# Fitting a helical minibinder to a flagellar operon protein

A surface built from strands and loops asks a binder to do two things at once: cover exposed nonpolar side chains and accommodate the charges and backbone groups around them. The site studied here, on a flagellar operon protein from Bacteriovoracales, posed that problem to a 70-residue helical minibinder.

The target sequence, possibly a single domain of the protein: MERVTHQLTISKHAKKRLLERQIHFSENDYSRLNEAAHKLKLKGVKESLVITDDAAFILDIDRYCLITAVNKDELSDNIFTKIDATMIL

The starting binder: SRREDLVARILPALLRRGNRRLAVNVIVAFARTDGERPFEELRRRLERDPKYGRAAKRVFERAIRELANQ

Backbone model:
Amino acid sequence: MERVTHQLTISKHAKKRLLERQIHFSENDYSRLNEAAHKLKLKGVKESLVITDDAAFILDIDRYCLITAVNKDELSDNIFTKIDATMIL
Amino acid sequence: SRREDLVARILPALLRRGNRRLAVNVIVAFARTDGERPFEELRRRLERDPKYGRAAKRVFERAIRELANQ
């Protein structure tokens, strides 16, 4: 039986942000975010801020989706309204 | 560190919006992950901020209480 049943999807918006901000998004980064999303799902989290060394990510845990990636420039007021958890990797 | 610098930019954005609960959560996670020295440096940087320093003091005090309780 395979271990992982959910794969984090990357929204069109997040893909655009990763490219625009030149955020390196390796397969290791994806794997780490995917594992984080799984743990957060088990805890009943609906939306989370996940912070790495280089970037912050907003995950929709219910839909298993990377909504956006933020660097130093994307700190507008409307990004953080629904977030109910934080994880630092 | 890069994470300290990133968090130092995130916290003012949260404080500007009045999202103190999330700010406290970020501070607590940072302290648990990065340790005492980066935590104290982050605290000094944010509490000295001319615009957000007073709000930063409130959320750091709350975070310290949460860390002390577990």
């Amino acid at each position: 039986m395979e271990r992982v049943t959910h794969q984090l999807t990357i929204s069109k918006h997040a893909k655009k942000r990763l490219l625009e901000r030149q955020i390196h998004f390796s397969e290791n980064d994806y794997s780490r975010l995917n594992e984080a999303a799984h743990k957060l799902k088990l805890k009943g989290v609906k939306e989370s801020l996940v912070i790495t060394d280089d970037a912050a990510f907003i995950l929709d845990i219910d839909r298993y989706c990377l909504i956006t990636a933020v660097n130093k420039d994307e700190l507008s007021d409307n990004i953080f309204t629904k977030i109910d958890a934080t994880m630092i990797l | 560190s890069r994470r300290e610098d990133l968090v130092a930019r995130i916290l003012p954005a949260l404080l500007r919006r009045g999202n103190r609960r999330l700010a406290v959560n970020v501070i607590v996670a940072f302290a648990r992950t990065d340790g005492e020295r980066p935590f104290e440096e982050l605290r000094r940087r944010l509490e000295r901020d001319p615009k957000y320093g007073r709000a930063a003091k409130r959320v750091f005090e709350r975070a310290i209480r949460e860390l002390a309780n577990q």

All structures and outcomes described here were computed, and none was tested experimentally.

In the starting model, binder helix 1 lay across target Ile51, Ala55 and Phe80, with salt bridges to target Asp53 and Asp54. Helix 2 covered target Ile83, Thr86 and Ile88. Each variant was made by mutating the working design, the best binder up to that point, and was compared with it.

## Helix 4, outside the contact face

The first variant changed arginine 58 to valine, at a position with no lasting target contact. The predicted effect was neutral, and the starting design was retained. Val58 also stayed clear of the target, which probably explained the indifference.

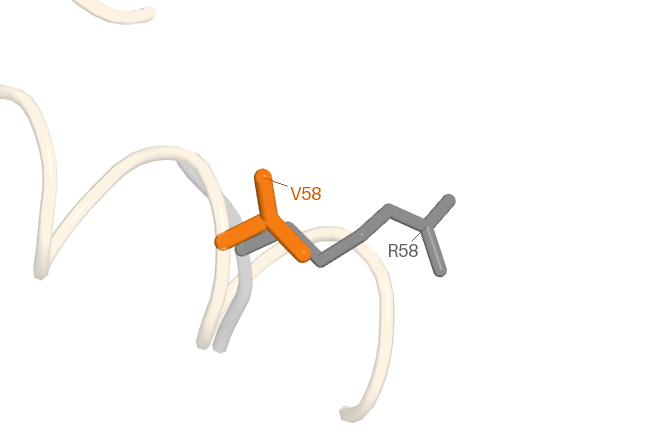
Arginine 58 to valine, with no target residue near enough to draw; close-ups show old side chains in gray, new ones in orange and target residues in blue. The close-ups each come from a single predicted structure, whose polar contacts are dashed; the text follows the consensus of the predictions, so the two can differ.

## Helix 1 and the patch around target Ile51

The next variant combined arginine 3 to methionine, proline 12 to leucine and alanine 13 to valine. Arg3 had rested on target Ile51 and Ile88 and paired with Asp53, Ala13 had grazed target Leu75, and Pro12 had no stable partner. The result was expected to be a much stronger binder and became the working design.

Met3 lay against target Ile51, Thr52, Asp53 and Ile88, and Val13 reached target Phe80. Binder Leu6 and Ala29 gained contacts with target Ile51 and Thr86, respectively. Leu12 made no steady contact, but removing a proline may have regularized the helix. The separate contributions could not be resolved.

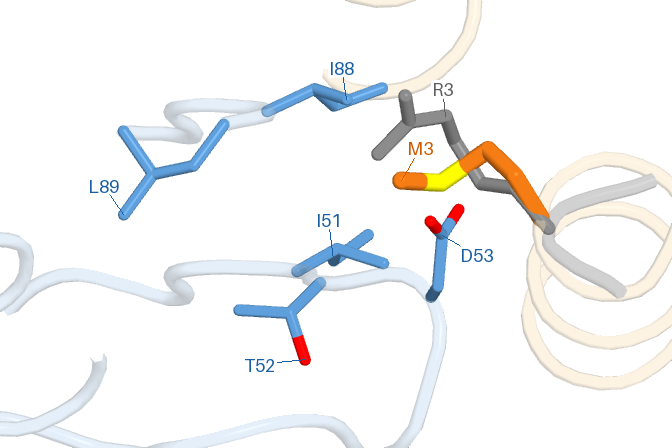
Arginine 3 to methionine, beside target Ile51, Asp53 and Ile88.

Arginine 2 to tyrosine, isoleucine 10 to glutamine and alanine 29 to tyrosine followed. Arg2 had formed a salt bridge with target Asp54, Ile10 had nestled among target Ile51, Leu75 and Phe80, and Ala29 had met target Thr86 and Ile88. The predicted effect was strongly negative, and no reliable bound arrangement emerged. A lost charge pair, an amide in a nonpolar patch and crowding at position 29 were all plausible causes.

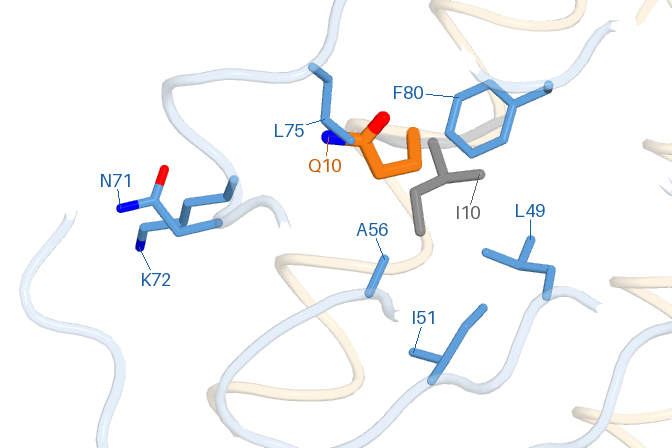
Isoleucine 10 to glutamine, overlaid on the earlier pose near target Ile51, Leu75 and Phe80.

Another variant carried leucine 6 to tyrosine, valine 7 to methionine and arginine 17 to tyrosine. Leu6 had touched target Ile51, Ala55 and Lys72, while Val7 met target Ile51 and Arg17 met target Asp77. A much weaker binder was expected. It could not be placed with confidence, perhaps because the larger side chains at positions 6 and 7 kept the helix from seating.

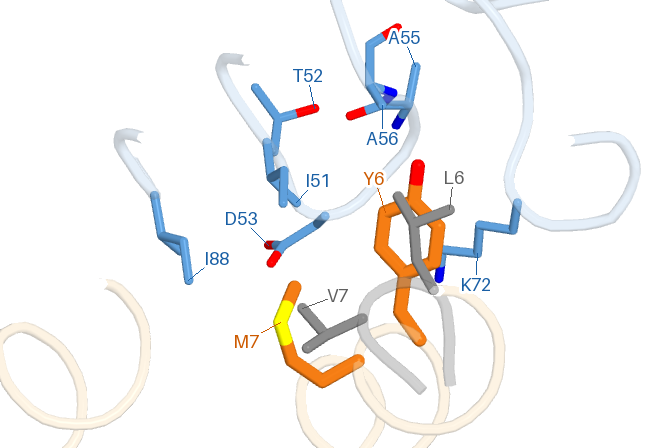
Leucine 6 to tyrosine and valine 7 to methionine, near target Ile51, Ala55 and Lys72.

## The paired helices against the target strands

Asparagine 19 to leucine was combined with leucine 22 to isoleucine and alanine 29 to leucine. Asn19 had brushed target Phe80, Leu22 had covered target Phe80 and Ile83, and Ala29 had faced target Thr86 and Ile88. The predicted effect was sharply negative, with the complex left uncertain. All three replacements were nonpolar, suggesting that hydrophobicity could not substitute for shape.

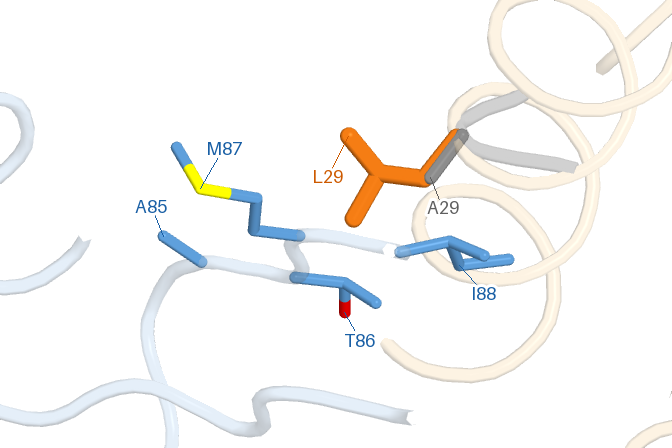
Alanine 29 to leucine, overlaid on the earlier pose beside target Thr86, Met87 and Ile88.

In helix 1, aspartate 5 to glutamate accompanied leucine 6 to aspartate. Asp5 had no persistent partner, whereas Leu6 sat against target Ile51, Ala55 and Lys72. This variant was expected to bind far more weakly, and its position on the target was unresolved. The likelier cause was Asp6, which would put a carboxylate against nonpolar surface and near target Asp53 and Asp54.

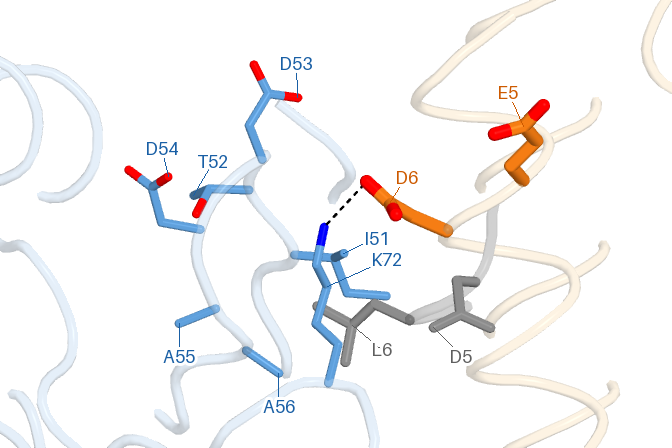
Leucine 6 to aspartate and aspartate 5 to glutamate, near target Ile51, Asp53, Asp54 and Lys72.

Valine 26 to tyrosine altered a single helix 2 residue that had leaned on target Thr86. The predicted effect was large and negative. No dependable complex was obtained, and the simplest inference was that a phenol ring exceeded the space between helix and strand.

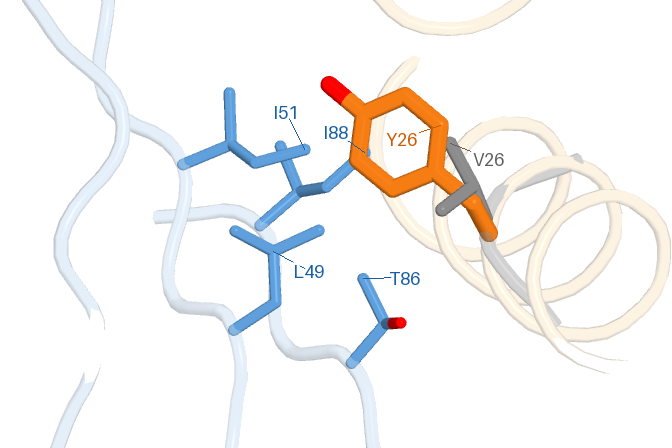
Valine 26 to tyrosine, overlaid on the earlier pose with target Leu49, Ile51, Thr86 and Ile88.

## The helix ends and the rim of the site

Asparagine 19 to aspartate and arginine 20 to aspartate changed the entrance to helix 2. Asn19 had only skimmed target Phe80, and Arg20 had no regular contact. The variant was expected to be a stronger binder and became the working design. Contacts at both positions were unchanged and did not explain the gain. Acidic residues often stabilize the amino end of a helix through capping and interaction with its dipole, which may have applied here.

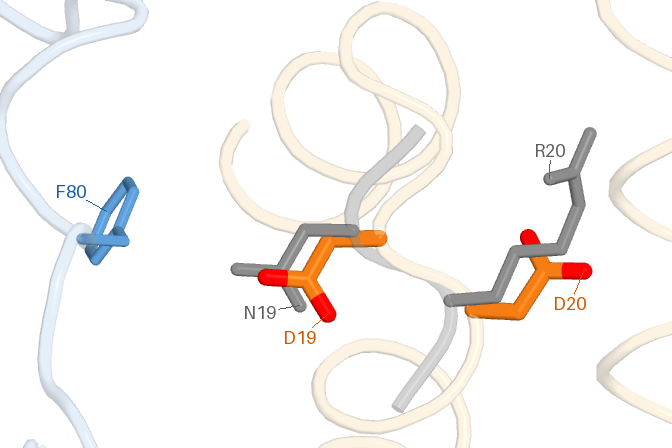
Asparagine 19 to aspartate and arginine 20 to aspartate, with target Phe80.

Methionine 3 to arginine and valine 13 to alanine restored two starting residues, alongside lysine 51 to glutamate in a binder loop with no steady contact. Met3 had touched target Ile51, Thr52, Asp53 and Ile88, and Val13 had touched target Phe80. Predicted binding was about the same, so the working design stood.

Arg3 formed a salt bridge with target Asp53 and hydrogen bonds to the target backbone at Asp53 and Leu89. Ala13 scarcely reached target Leu75 and Phe80, and binder Ile10 lost its contact with the latter. Polar gains may have offset packing losses. Alternatively, the retained Leu12 may have supplied much of the earlier improvement.

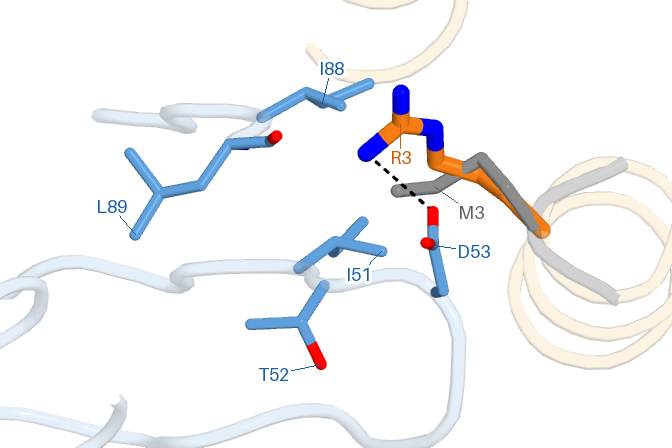
Methionine 3 to arginine, beside target Asp53, Ile88 and Leu89.

Leucine 22 to isoleucine and threonine 33 to isoleucine replaced residues resting on target Ile83 and Ile88, respectively. The predicted effect was negative. Both new side chains kept those partners, but binder Asn25 lost its hydrogen bonds to target Thr86. Altered packing may have shifted helix 2 enough to break these geometrically demanding bonds.

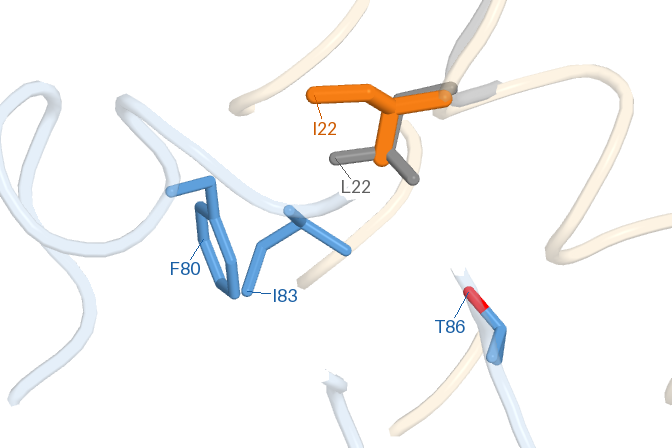
Leucine 22 to isoleucine, among target Phe80, Ile83 and Thr86.

Aspartate 34 to lysine reversed the charge of a residue in marginal contact with target Ile88. A stronger binder was expected, and the mutation joined the working design. Lys34 remained just as peripheral, while binder Ala29 and Phe30 lost contact with target Ile88 and binder Asp5 lost a salt bridge to target Lys72. The contacts therefore offered no explanation, although a more favorable charge distribution was possible.

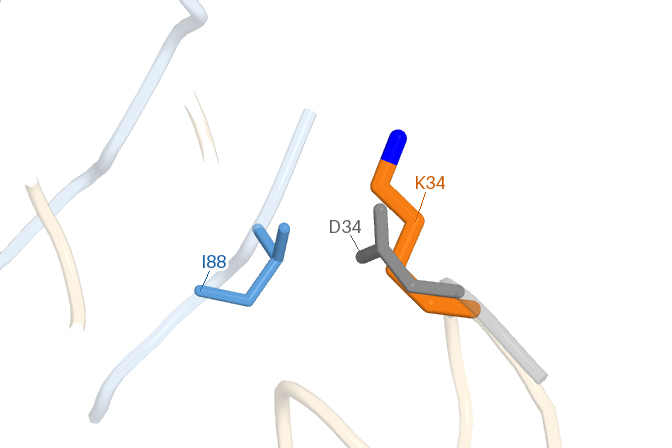
Aspartate 34 to lysine, near target Ile88.

## The central packing surface

Methionine 3 to tryptophan, valine 26 to methionine and alanine 29 to histidine came together. Met3 had spanned target Ile51 through Asp53 and Ile88, and the other two had contacted target Thr86. The predicted effect was strongly negative. Trp3 retained only target Asp53, Met26 reached target Ile51 as well as Thr86, and His29 met target Met87. Binder Val7 moved from target Ile51 to Ile88, suggesting that the added bulk had displaced the helices.

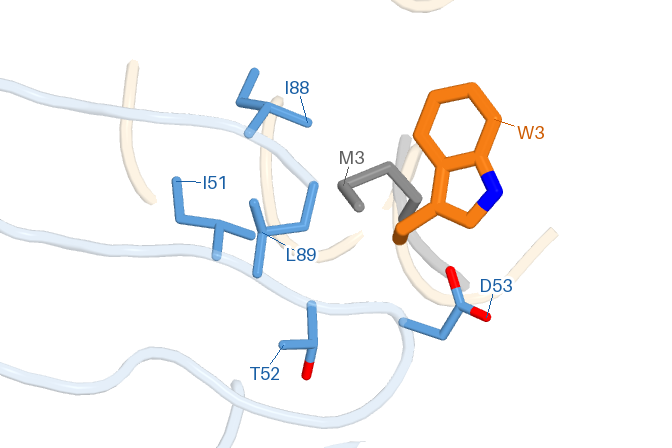
Methionine 3 to tryptophan, beside target Ile51, Asp53 and Ile88.

The next variant joined leucine 6 to tryptophan, leucine 22 to tryptophan and threonine 33 to leucine. Leu6 had contacted target Ile51, Ala55 and Lys72, while Leu22 and Thr33 covered target Ile83 and Ile88. It was expected to be a far weaker binder. No trustworthy placement was found, plausibly because indole rings could not fit spaces suited to leucine.

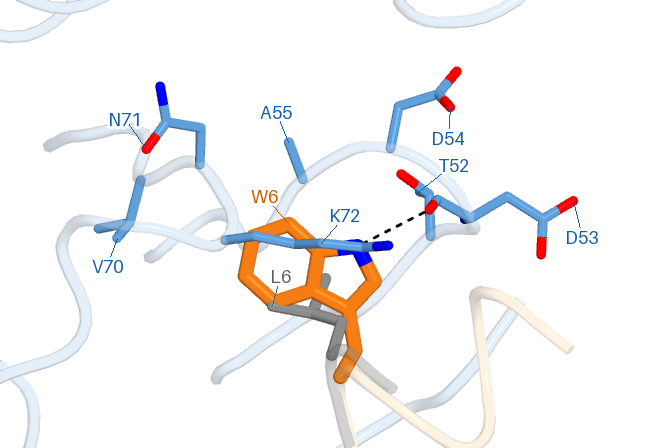
Leucine 6 to tryptophan, near target Asp54, Ala55 and Lys72.

Leucine 6 to tyrosine was then tried with leucine 22 to methionine and alanine 29 to isoleucine. The old residues had occupied the target's Ile51 patch, Ile83 and Thr86, respectively. The predicted effect was again severely negative, and the binding geometry was indeterminate. Crowding at position 6 or 29 would fit the other variants that enlarged them.

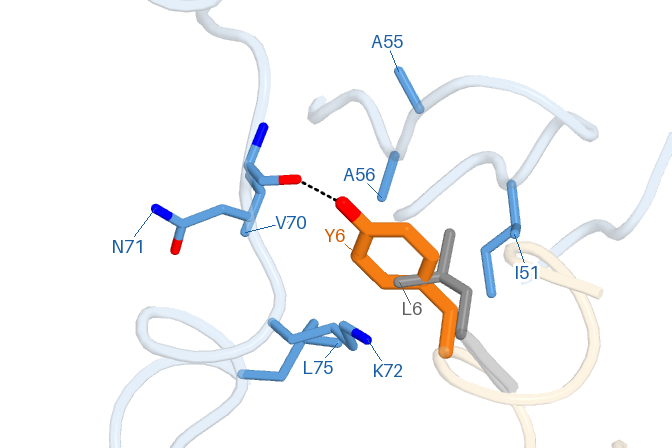
Leucine 6 to tyrosine, among target Ile51, Ala55, Lys72 and Leu75.

Methionine 3 to tyrosine and alanine 29 to phenylalanine put rings where Met3 had bridged target Ile51 and Ile88 and Ala29 had approached target Thr86. Much weaker binding was predicted, without a well-defined complex. An aromatic group in place of alanine's methyl may have held helix 2 off the strand, although Tyr3 could also have contributed.

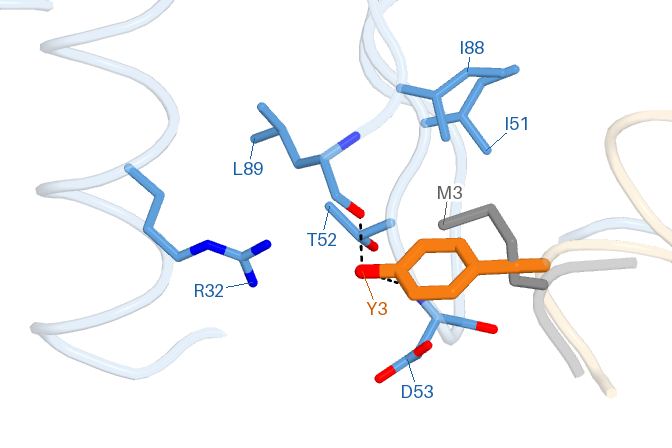
Methionine 3 to tyrosine, near target Arg32, Ile51, Asp53 and Ile88.

## Polar contacts and surrounding loops

Leucine 6 to tyrosine was next paired with asparagine 25 to serine. Leu6 had lain against target Ile51, Ala55 and Lys72, while Asn25 touched target Ala85 and hydrogen-bonded to Thr86. The variant was expected to be a much weaker binder.

Tyr6 nevertheless kept leucine's partners, added target Leu75 and bonded to the target backbone at Ala56 and Val70. Ser25 preserved the bonds to target Thr86 but lost Ala85, and binder Ala29 and Phe30 regained target Ile88. These contacts did not account for the decline, which may have reflected strain or the cost of burying a hydroxyl.

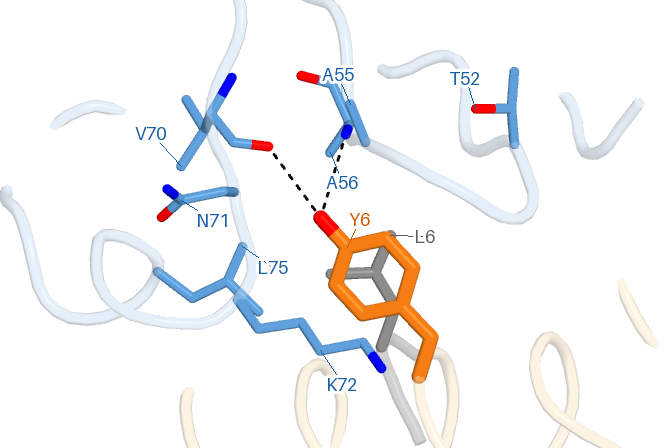
Leucine 6 to tyrosine, with target Ala56, Val70, Lys72 and Leu75.

Methionine 3 to arginine returned with arginine 17 to glutamine and lysine 34 to aspartate. Met3 had covered target Ile51 through Asp53 and Ile88, Arg17 had bonded to the target backbone at Asp77 and Phe80, and Lys34 had grazed target Ile88. The predicted effect was negative.

Arg3 paired with target Asp53, but binder Arg2 lost its salt bridge to target Asp54. Gln17 kept the bond to target Asp77 without that to Phe80, and Asp34 stayed peripheral. Undoing the favorable charge reversal at position 34 probably contributed, as may the lost polar contacts.

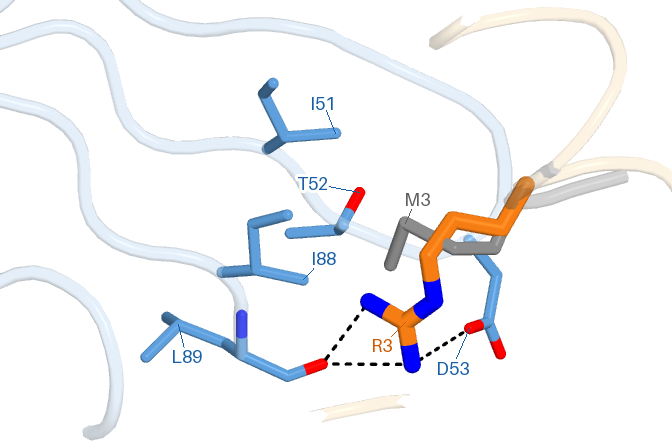
Methionine 3 to arginine, among target Ile51, Asp53, Ile88 and Leu89.

Aspartate 49 to histidine changed a binder loop residue that had no sustained contact with the target. Expected binding was essentially unchanged, and the mutation was not kept. His49 was likewise unengaged, presumably too remote to matter.

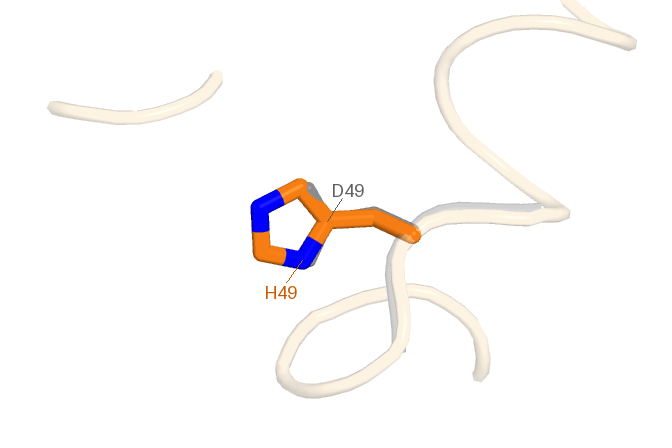
Aspartate 49 to histidine, with no target residue close enough to show.

## The interface as a whole

The best design carried arginine 3 to methionine, proline 12 to leucine, alanine 13 to valine, asparagine 19 to aspartate, arginine 20 to aspartate and aspartate 34 to lysine. It was expected to be a much stronger binder than the starting design, and its interface was modelled with confidence.

Its sequence: SRMEDLVARILLVLLRRGDDRLAVNVIVAFARTKGERPFEELRRRLERDPKYGRAAKRVFERAIRELANQ

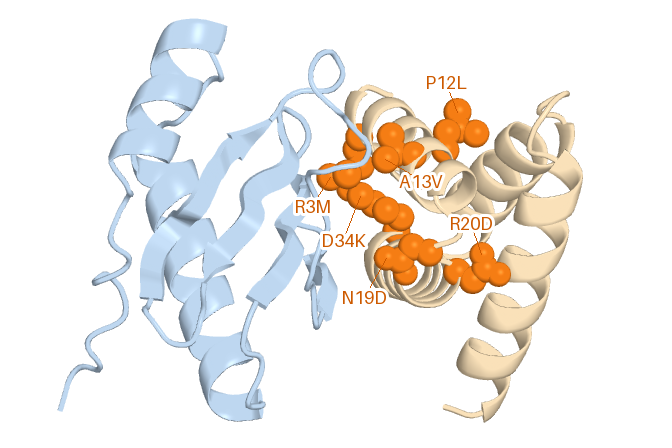
The final complex, with the target in pale blue, the binder in pale orange and side chains that differ from the start as orange spheres.

The predictions favored a binder with a closely fitted aliphatic face. On helix 1, Leu6, Val7 and Ile10 covered target Ile51, while Ile10, Val13 and Leu14 gathered around target Phe80. Binder position 3 accommodated the flexible chain of methionine or, in one combination, arginine. On helix 2, the preferred arrangement placed Leu22 on target Ile83, the small Val26 and Ala29 on target Thr86, and Thr33 on target Ile88.

Polar groups bordered this face. Binder Arg2 and Arg16 paired with target Asp54 and Asp77, binder Arg17 and Arg21 bonded to the target backbone, and binder Asn25 bonded to target Thr86. The predictions also favored the aspartate pair at binder positions 19 and 20, lysine at 34 and possibly a proline-free helix 1, though these made little direct contact.

They disfavored tyrosine at binder position 26 and every combination that enlarged Ala29, placed an aromatic ring at 3, 6 or 22, or made 6 or 10 polar. At this site, predicted binding was best served by modest nonpolar side chains in the center and an intact polar rim.